# Designing a minibinder against a Priestia transcriptional regulator

The target is a transcriptional regulator from Priestia, possibly a single domain of it.

Target sequence: MENIIQQLQSLGFNQYESKVYVTLVKKGSSTAYSISKHSGVPRARVYDILQTLEEKGMVLKEESNDGTRYTSLPVDAFLHSLQKKWNETYEDVSETLKRLEAAESIEESRVMTMKGERAILAFCESLLLKAKNKIVISLWPDIYNELKPLLLQLRESVTLKGIVFEQDEAMEEFDRHRHTSYTENIGNQNWFIISVDSSEMIYGHKEMAYYTNNAVNINLLENYIWHDILVNRLVEKSDQEMDRWIERERESFFA

Starting binder sequence: GIEGMSEEELAAYFLEVLRTNPIEEGKAIILDALRADKSSKNFERYMNGMFKAMRETKDEEIGLAIFYVAYDYAYNRPQAEEFLAN

Folding the sequences together gives this model.
């Protein structure tokens, strides 16, 4: 009983409206007195609430020689009307928000900070869906595994390039980074970099990320990805001694 | 030039250049020889020659020198992405 009241409130009905409506669905045709008694809604408020519900098309008023009674419309009719209103509202909100977004025209070359794994993943997915020509990535397992289903769909329409880390099996379009002491020491800061059409980029880690459309930022990180791929491929085509020699060079550089 | 050399002959040549010259001069000699051939025809053979030299040498300085030449040679060449993916 209380659960359905809270659920109706989340759909835009106030507590008294919800209590009165549920009472009518449960009891059928009732007087305002009976509704007040069984719903717990004060008698002073019941008439106003019933009038509101009648205006919303949820309740019918019946006049007879014995007085006024109220009944709910069939639940299916209510649910159909509710869904229709939600769909219309969604369409209006969508159109208006998109129009407001487009009207913010110019530009600013922006770097935008995003927090929260769910929001970051949703933005990554929306960015990938905008791709027209190519996607360039550098992905650690958490983000790669979340995005892989979408990347599998997109391979049919855009060019996929990049490198993935710590994967036994990766999509053919991506290189697999060799295991190094450097990659072992990154710890819980496993990054992702996603570039779409060399014009928009999101990068960071699963809890905090940055969007940019700045050409200098995109060029730097795309070139980092290519350098990482090239070194990885050259080491793989040489032999295991080369991998150790390159690792010592890196250590010397950062010493 | 080096256009007529097999992969084995290229590997021997690259190692000889790096053994008989200061490392930075040897790297430049090799890179200039590679870039003198403007065609894409021999790209794979030159890369394979360098890989063979890297696998054959036990000298770290020489191996790294060849690695850096291979990197520099492949960096902007359109053939590199396709060849190295295989």
């Amino acid at each position: 009983m209380e659960n359905i009241i809270q659920q109706l409130q989340s759909l835009g009905f106030n507590q008294y409206e919800s209590k009165v409506y549920v009472t009518l669905v449960k009891k059928g045709s009732s007087t305002a007195y009976s509704i007040s008694k069984h719903s717990g809604v004060p008698r002073a408020r019941v008439y106003d609430i019933l009038q509101t519900l009648e205006e919303k098309g949820m309740v019918l008023k019946e006049e007879s020689n014995d007085g006024t009674r109220y009944t709910s419309l069939p639940v299916d009719a209510f649910l159909h009307s509710l869904q229709k209103k939600w769909n219309e509202t969604y369409e209006d909100v969508s159109e208006t928000l998109k129009r407001l977004e487009a009207a913010e025209s110019i530009e600013e070359s922006r770097v935008m900070t995003m927090k929260g794994e769910r929001a970051i993943l949703a933005f990554c997915e929306s960015l990938l869906l905008k791709a027209k020509n190519k996607i360039v990535i550098s992905l650690w397992p958490d983000i790669y595994n979340e995005l892989k289903p979408l990347l599998l769909q997109l391979r049919e329409s855009v060019t996929l390039k990049g490198i993935v880390f710590e994967q036994d099996e990766a999509m053919e379009e991506f290189d697999r980074h060799r295991h190094t002491s450097y990659t072992e020491n990154i710890g819980n800061q496993n990054w992702f970099i996603i570039s779409v059409d060399s014009s928009e980029m999101i990068y960071g880690h699963k809890e905090m990320a940055y969007y940019t459309n700045n050409a200098v930022n995109i060029n730097l990180l795309e070139n980092y990805i290519w350098h990482d791929i090239l070194v990885n491929r050259l080491v793989e085509k040489s032999d295991q001694e080369m991998d150790r020699w390159i690792e010592r060079e890196r250590e010397s550089f950062f010493a | 030039g080096i256009e007529g050399m097999s992969e084995e002959e290229l590997a021997a040549y690259f190692l000889e250049v790096l053994r008989t010259n200061p490392i930075e001069e040897g790297k430049a000699i090799i890179l200039d020889a590679l870039r003198a051939d403007k065609s894409s025809k021999n790209f794979e053979r030159y890369m394979n020659g360098m890989f063979k030299a890297m696998r054959e040498t036990k000298d770290e300085e020489i191996g790294l020198a060849i690695f850096y030449v291979a990197y520099d040679y492949a960096y902007n060449r359109p053939q590199a992405e396709e060849f190295l993916a295989n």

All structures and binding outcomes here are computed predictions, not measurements.

## Around the target's Lys237 and Trp245

What do Arg55Gln, Asp59Pro and Glu60Asp do together? The binder's Arg55 hydrogen-bonds to the target's Lys237 backbone, Asp59 grazes Trp245, and Glu60 rests on Trp245 while forming a salt bridge with Arg248.

Result: Predicted binding is weaker. Pro59 gains contact with the target's Glu241 and Trp245, but Gln55 loses the hydrogen bond and Asp60 the salt bridge. Aspartate may be too short to reach.

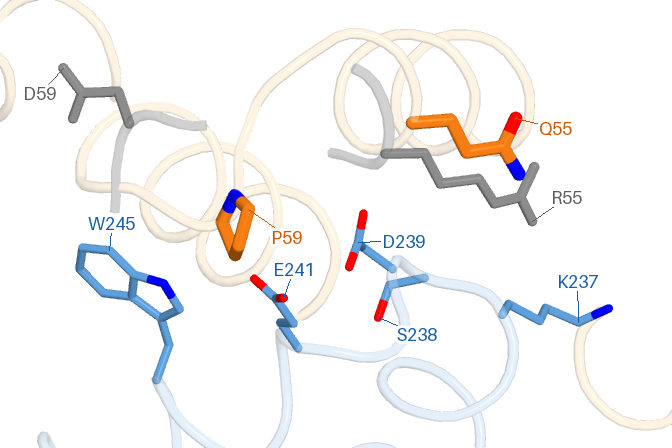
Arg55Gln and Asp59Pro near the target's Lys237, Glu241 and Trp245, with old side chains gray, new ones orange and target residues blue. In every panel, a dashed line is a polar contact in that particular model; a bond that most other predictions lack is treated as absent in the text.

How does Arg55Gln fare with Lys58Ile and Phe83Tyr? Besides Arg55's hydrogen bond, only light contacts are involved: Lys58 with the target's Trp245, and Phe83 with Lys237.

Result: Predicted binding is about the same, so the starting design stays. Tyr83 settles against the target's Lys237. Either this offsets the lost hydrogen bond, or that bond matters little.

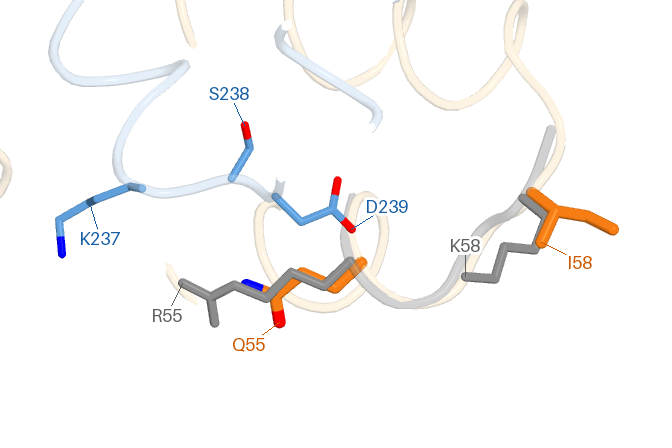
Arg55Gln and Lys58Ile beside the target's Lys237, Ser238 and Asp239.

What happens with Arg55Gly, Tyr71Lys and Phe83Asp? Arg55 and Phe83 meet the target's Lys237, while Tyr71 hydrogen-bonds to His227 and covers Leu230, Val231 and Leu234.

Result: Predicted binding is much weaker, and the mutant cannot be placed reliably. A charge on that hydrophobic patch could be costly, as could a flexible glycine within a helix.

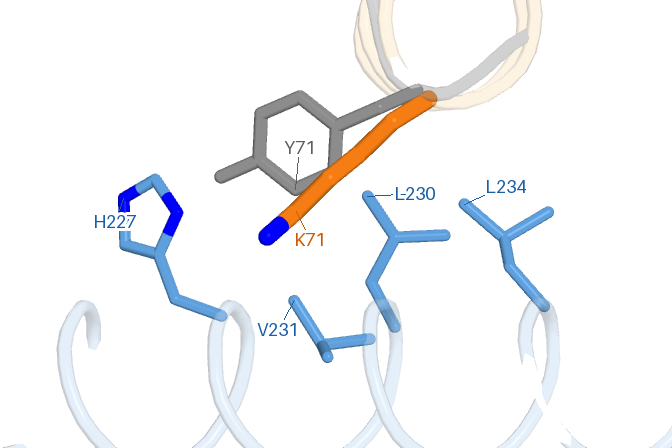
Tyr71Lys, laid onto the earlier design's pose, with the target's His227, Leu230, Val231 and Leu234.

## The target's Trp226 and the neighboring hydrophobic surface

What does Glu81Tyr do alone? The binder's Glu81 lies against the target's Trp226, forms a salt bridge with Lys161, and hydrogen-bonds through its backbone to Arg233.

Result: Predicted binding is stronger, making this the best design so far. Tyr81 gives up the salt bridge, keeps the other contacts and adds packing against the target's Ile229 and Arg233. Covering this surface with a ring appears to be worth more than the charge pair.

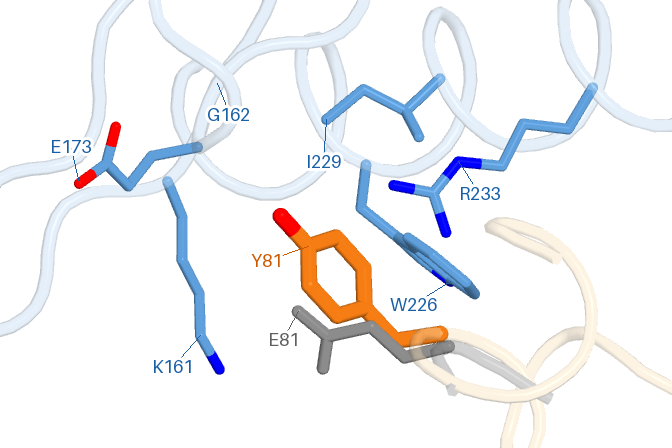
Glu81Tyr among the target's Lys161, Trp226, Ile229 and Arg233.

What follows from Glu60Leu, Ala74Leu and Ala85Asp? Glu60 pairs with the target's Arg248, Ala74 brushes Trp226 and Leu230, and Ala85 brushes Arg233.

Result: The model finds no convincing arrangement, and predicted binding is much weaker. Leucine cannot form the salt bridge and may be too bulky at 74, though neither effect is isolated.

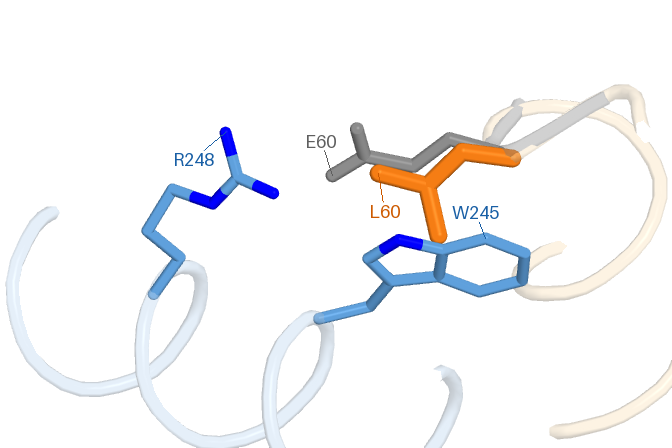
Glu60Leu, laid onto the earlier design's pose, beside the target's Trp245 and Arg248.

How does Phe67Leu fare? The binder's Phe67 nestles among the target's Leu234, Val235, Met242 and Ile246.

Result: This mutation alone makes predicted binding much weaker. Leu67 misses the target's Val235, and the binder's Tyr68 loses its hydrogen bond to Glu249. Leucine, though hydrophobic, probably underfills the space.

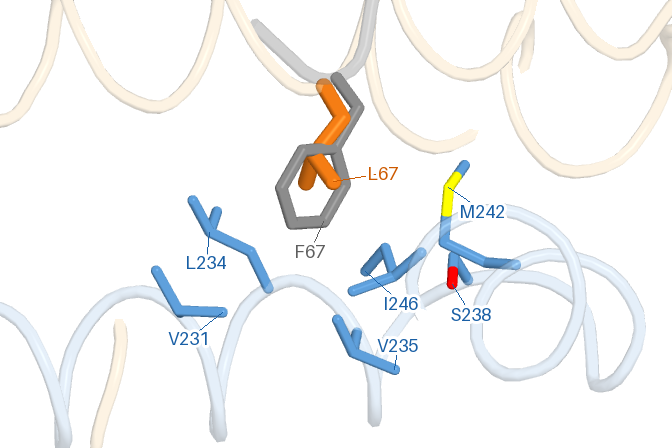
Phe67Leu among the target's Leu234, Val235, Met242 and Ile246.

## The binder's third helix and its neighbors

What about Phe51Leu, Thr57Ile and Lys58Val? Phe51 leans on the target's Leu234 and Lys237, Thr57 has no consistent contact, and Lys58 skims Trp245.

Result: Predicted binding is stronger, and all three mutations carry forward. Leu51 keeps only the target's Lys237, while Ile57 and Val58 just graze Trp245. Elsewhere, the binder's Arg55 gains contact with Ser238, Phe67 with Val231 and Ala74 with Leu230. The binder may sit more snugly, but no single mutation can be credited.

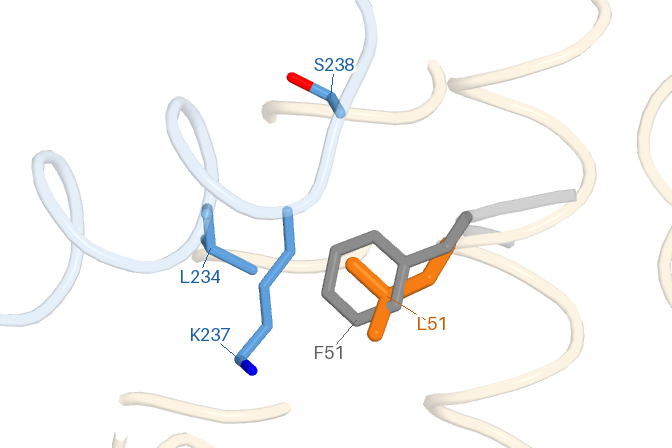
Phe51Leu near the target's Leu234, Lys237 and Ser238.

What comes of Leu51Pro, Arg55Trp and Asn86Lys? Leu51 and Arg55 engage the target's Lys237, Arg55 also touches Ser238, and Asn86 hydrogen-bonds to Asp175.

Result: The mutant is predicted to bind more weakly. The new residues hardly reach the target, and the binder's Met54, Leu64 and Phe67 each lose some packing. Proline may distort the helix.

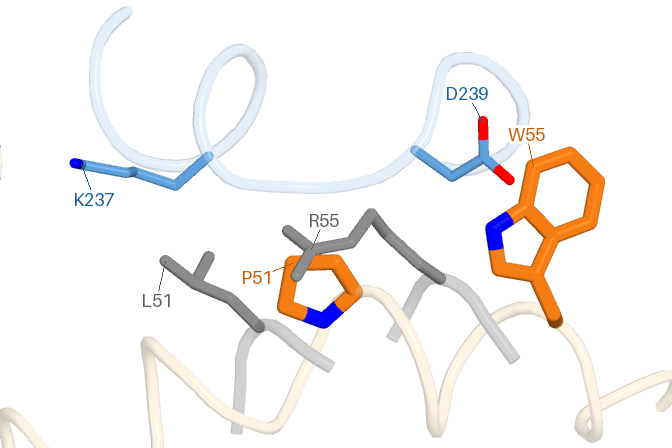
Arg55Trp and Leu51Pro near the target's Lys237 and Asp239, with the old binder laid onto the new pose.

How do Leu51Tyr, Arg55His and Tyr71Lys combine? Leu51 and Arg55 meet the target's Lys237, and Tyr71 spans His227, Leu230, Val231 and Leu234.

Result: Predicted binding is much weaker. His55 preserves arginine's contacts and Tyr51 adds the target's Leu234, but Lys71 loses His227 and Val231. Lysine, lacking a ring and carrying a charge, is the likeliest cause.

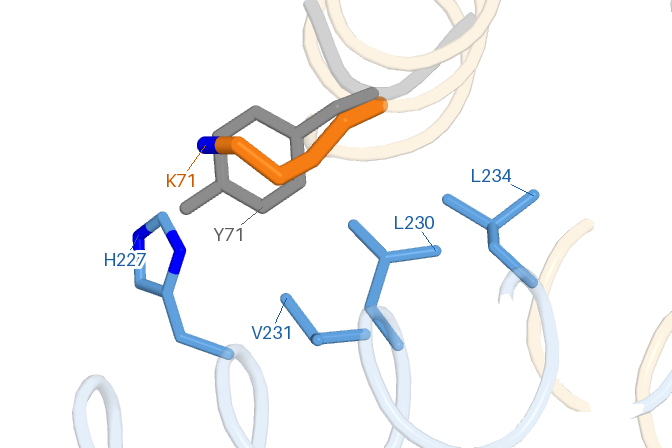
Tyr71Lys beside the target's His227, Leu230, Val231 and Leu234.

What is the effect of Met54Leu, Tyr81Glu and Ala85Trp? Met54 rests on the target's Met242, Tyr81 covers Lys161, Trp226, Ile229 and Arg233, and Ala85 skims Arg233 and Lys237.

Result: Predicted binding weakens. Trp85 reaches the target's Glu172, Glu173 and Phe174, and Leu54 shifts to Ser238 and Asp239. Glu81 regains its salt bridge but sheds packing on Ile229 and Arg233, which fits the earlier preference for tyrosine.

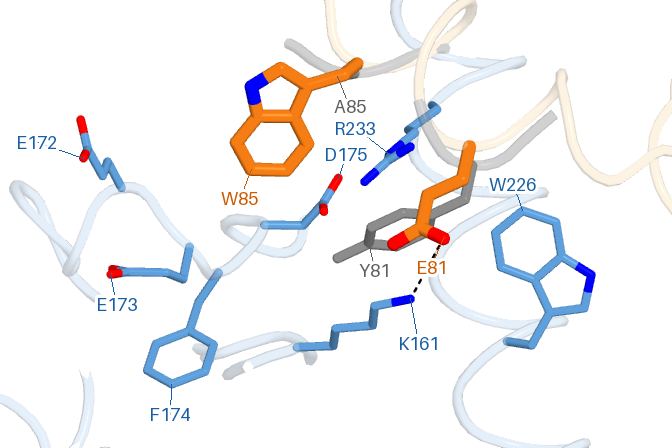
Tyr81Glu and Ala85Trp near the target's Lys161, Glu173, Phe174, Trp226 and Arg233.

## Along the binder's fourth helix

What do Met54Val, Glu60Tyr and Leu64Met do? Met54 touches the target's Met242, Glu60 pairs with Arg248, and Leu64 lies against Trp245, Ile246 and Glu249.

Result: Predicted binding is much weaker. Met64 keeps leucine's partners, and Tyr60 hydrogen-bonds to the target's Glu249. The missing salt bridge and the shorter Val54's slight contact with Met242 may outweigh that gain.

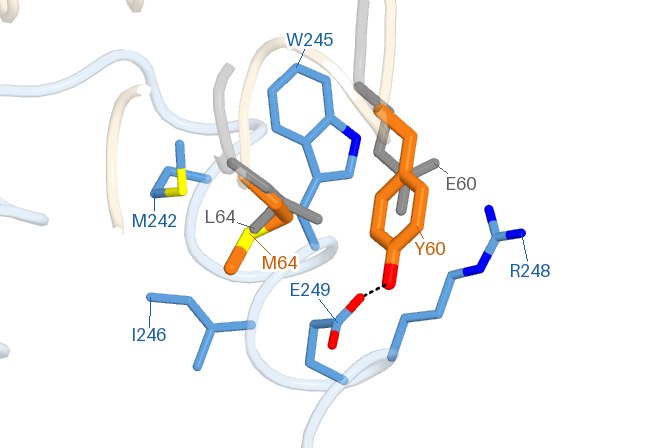
Leu64Met and Glu60Tyr beside the target's Trp245, Ile246, Arg248 and Glu249.

How does Phe67Leu behave in the current design? The binder's Phe67 now touches the target's Val231 as well as Leu234, Val235, Met242 and Ile246.

Result: Again, predicted binding is much weaker. Leu67 reaches neither valine, and the binder's Tyr68 loses its hydrogen bond once more, reinforcing the inference that this site needs a larger side chain.

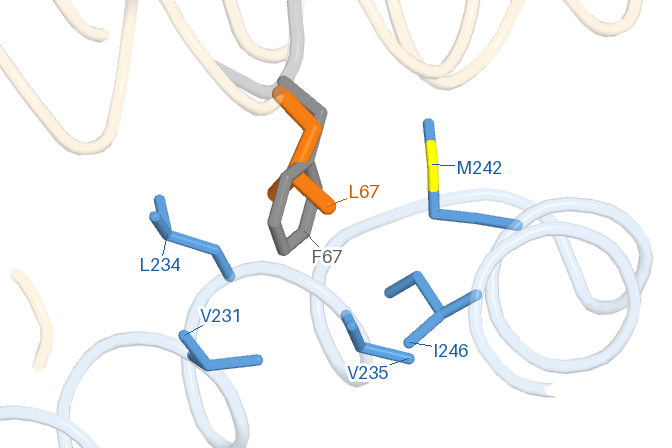
Phe67Leu among the target's Val231, Leu234, Val235, Met242 and Ile246.

What happens with Leu51Pro, Leu64Gln and Ala85Leu? Leu51 contacts the target's Lys237, Leu64 sits on Trp245, Ile246 and Glu249, and Ala85 brushes Arg233 and Lys237.

Result: Much weaker binding is predicted, and the binder shifts position. Gln64 trades its packing for a hydrogen bond to the target's Glu249, Pro51 moves to Ser238 and Glu241, and Leu85 makes no steady contact. Lost hydrophobic contact and a strained helix could both contribute.

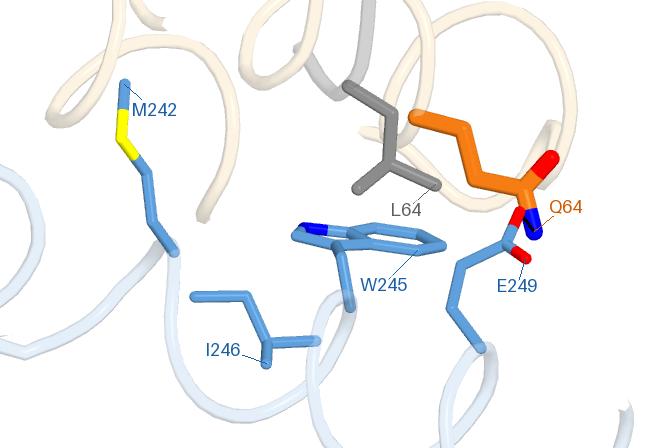
Leu64Gln near the target's Met242, Trp245, Ile246 and Glu249.

What about Gly63Phe, Ala70Ile and Tyr81Leu? Gly63 lightly touches the target's Met242 and Trp245, Ala70 grazes Leu234, and Tyr81 stretches from Lys161 to Arg233.

Result: Predicted binding is much weaker, with no trustworthy placement. Bulky residues at 63 and 70 may hold the helix off the target, although the tyrosine is also gone.

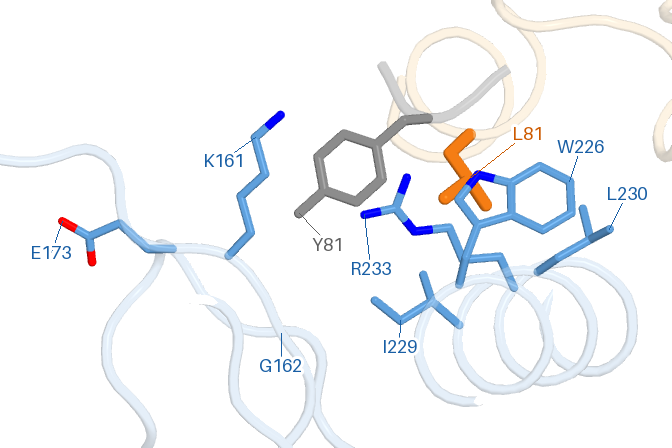
Tyr81Leu with the target's Lys161, Trp226, Ile229 and Arg233.

## The aromatic contacts

How do Phe67Trp, Tyr81Leu and Asn86Ala fare? Phe67 occupies the hydrophobic site around the target's Val235, Tyr81 covers Lys161, Trp226, Ile229 and Arg233, and Asn86 hydrogen-bonds to Asp175.

Result: Predicted binding is weaker. Trp67 keeps phenylalanine's partners, but the binder's Tyr71 loses packing on His227 and Leu234, perhaps nudged by the larger ring. Leu81 gains the target's Leu230 but loses packing on Lys161 and Arg233, and Ala86 bonds through its backbone to Lys237.

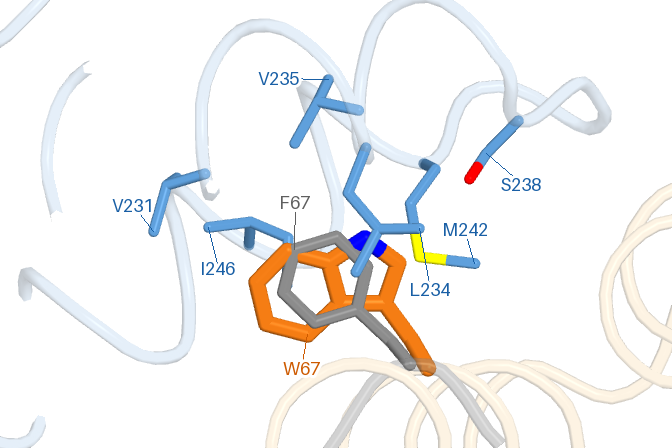
Phe67Trp among the target's Val231, Leu234, Val235, Met242 and Ile246.

What follows from Val58Lys, Tyr71His and Arg77Lys? Val58 skims the target's Trp245, Arg77 has no steady partner, and Tyr71 hydrogen-bonds to His227 while covering Leu230, Val231 and Leu234.

Result: Predicted binding is stronger, so this becomes the best design so far. His71 keeps the hydrogen bond and all the packing except on the target's Val231. The restored Lys58 grazes Asp239 and Trp245, and Lys77 has no steady contact. A smaller polar ring seems acceptable at 71, but the contacts do not explain the gain.

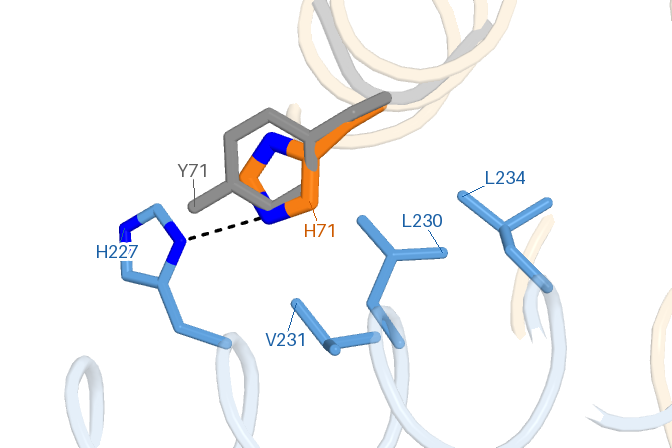
Tyr71His beside the target's His227, Leu230, Val231 and Leu234.

What do Leu64Ile, Tyr75Leu and Tyr81Phe do? Leu64 rests on the target's Trp245, Ile246 and Glu249. Tyr75 lies against Trp226 and His227, hydrogen-bonding to Asn223 and, through its backbone, to Trp226. Tyr81 spans Lys161 to Arg233.

Result: Predicted binding becomes much weaker. Ile64 keeps leucine's partners, but Leu75 loses the hydrogen bonds and Phe81 no longer reaches the target's Lys161. The tyrosine hydroxyls may matter, though neither is tested alone.

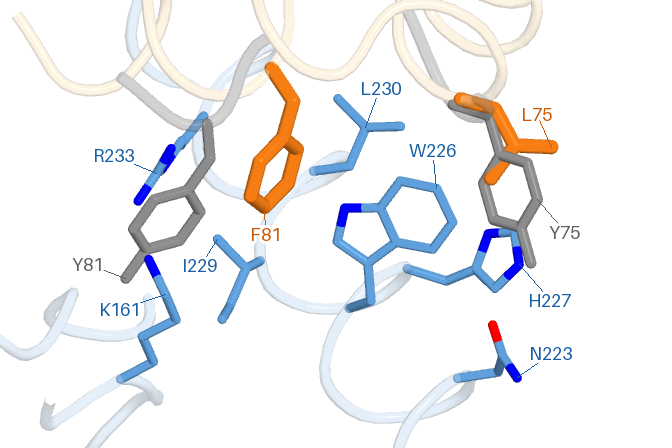
Tyr81Phe and Tyr75Leu near the target's Lys161, Asn223, Trp226 and His227.

## What this target wants from a binder

The best design overall carries Phe51Leu, Thr57Ile, Tyr71His, Arg77Lys and Glu81Tyr. Its predicted binding is much stronger than the starting design's, with a confidently modelled interface.

Final binder sequence: GIEGMSEEELAAYFLEVLRTNPIEEGKAIILDALRADKSSKNFERYMNGMLKAMREIKDEEIGLAIFYVAHDYAYNKPQAYEFLAN

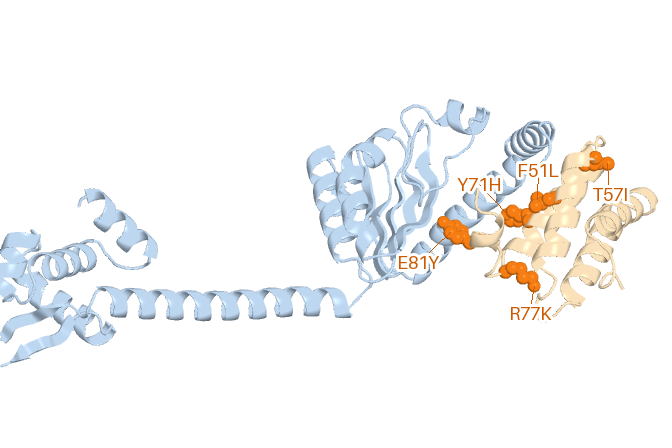
The whole final complex, with the target pale blue, the binder pale orange and side chains that differ from the start as orange spheres.

The predictions favor a binder that covers the target's helical surface from Asn223 to Glu249. The clearest preferences, each tested alone, are phenylalanine over leucine at binder position 67, in the hydrophobic site around the target's Val235, and tyrosine over glutamate at 81, against Trp226, Ile229 and Arg233.

Combined mutations give less certain guidance. They favor a hydrogen-bonding ring at 71 facing the target's His227, tyrosine at 75 reaching Asn223, leucine at 64 on Trp245 and Ile246, methionine at 54 on Met242, and glutamate at 60 paired with Arg248. The binder's Tyr68 and Leu84 also contribute contacts but are untested.

The predictions argue against lysine at 71, proline at 51, and bulk at the small positions 63, 70 and 74. They also suggest that new contacts at the edge seldom repay a loss of central packing.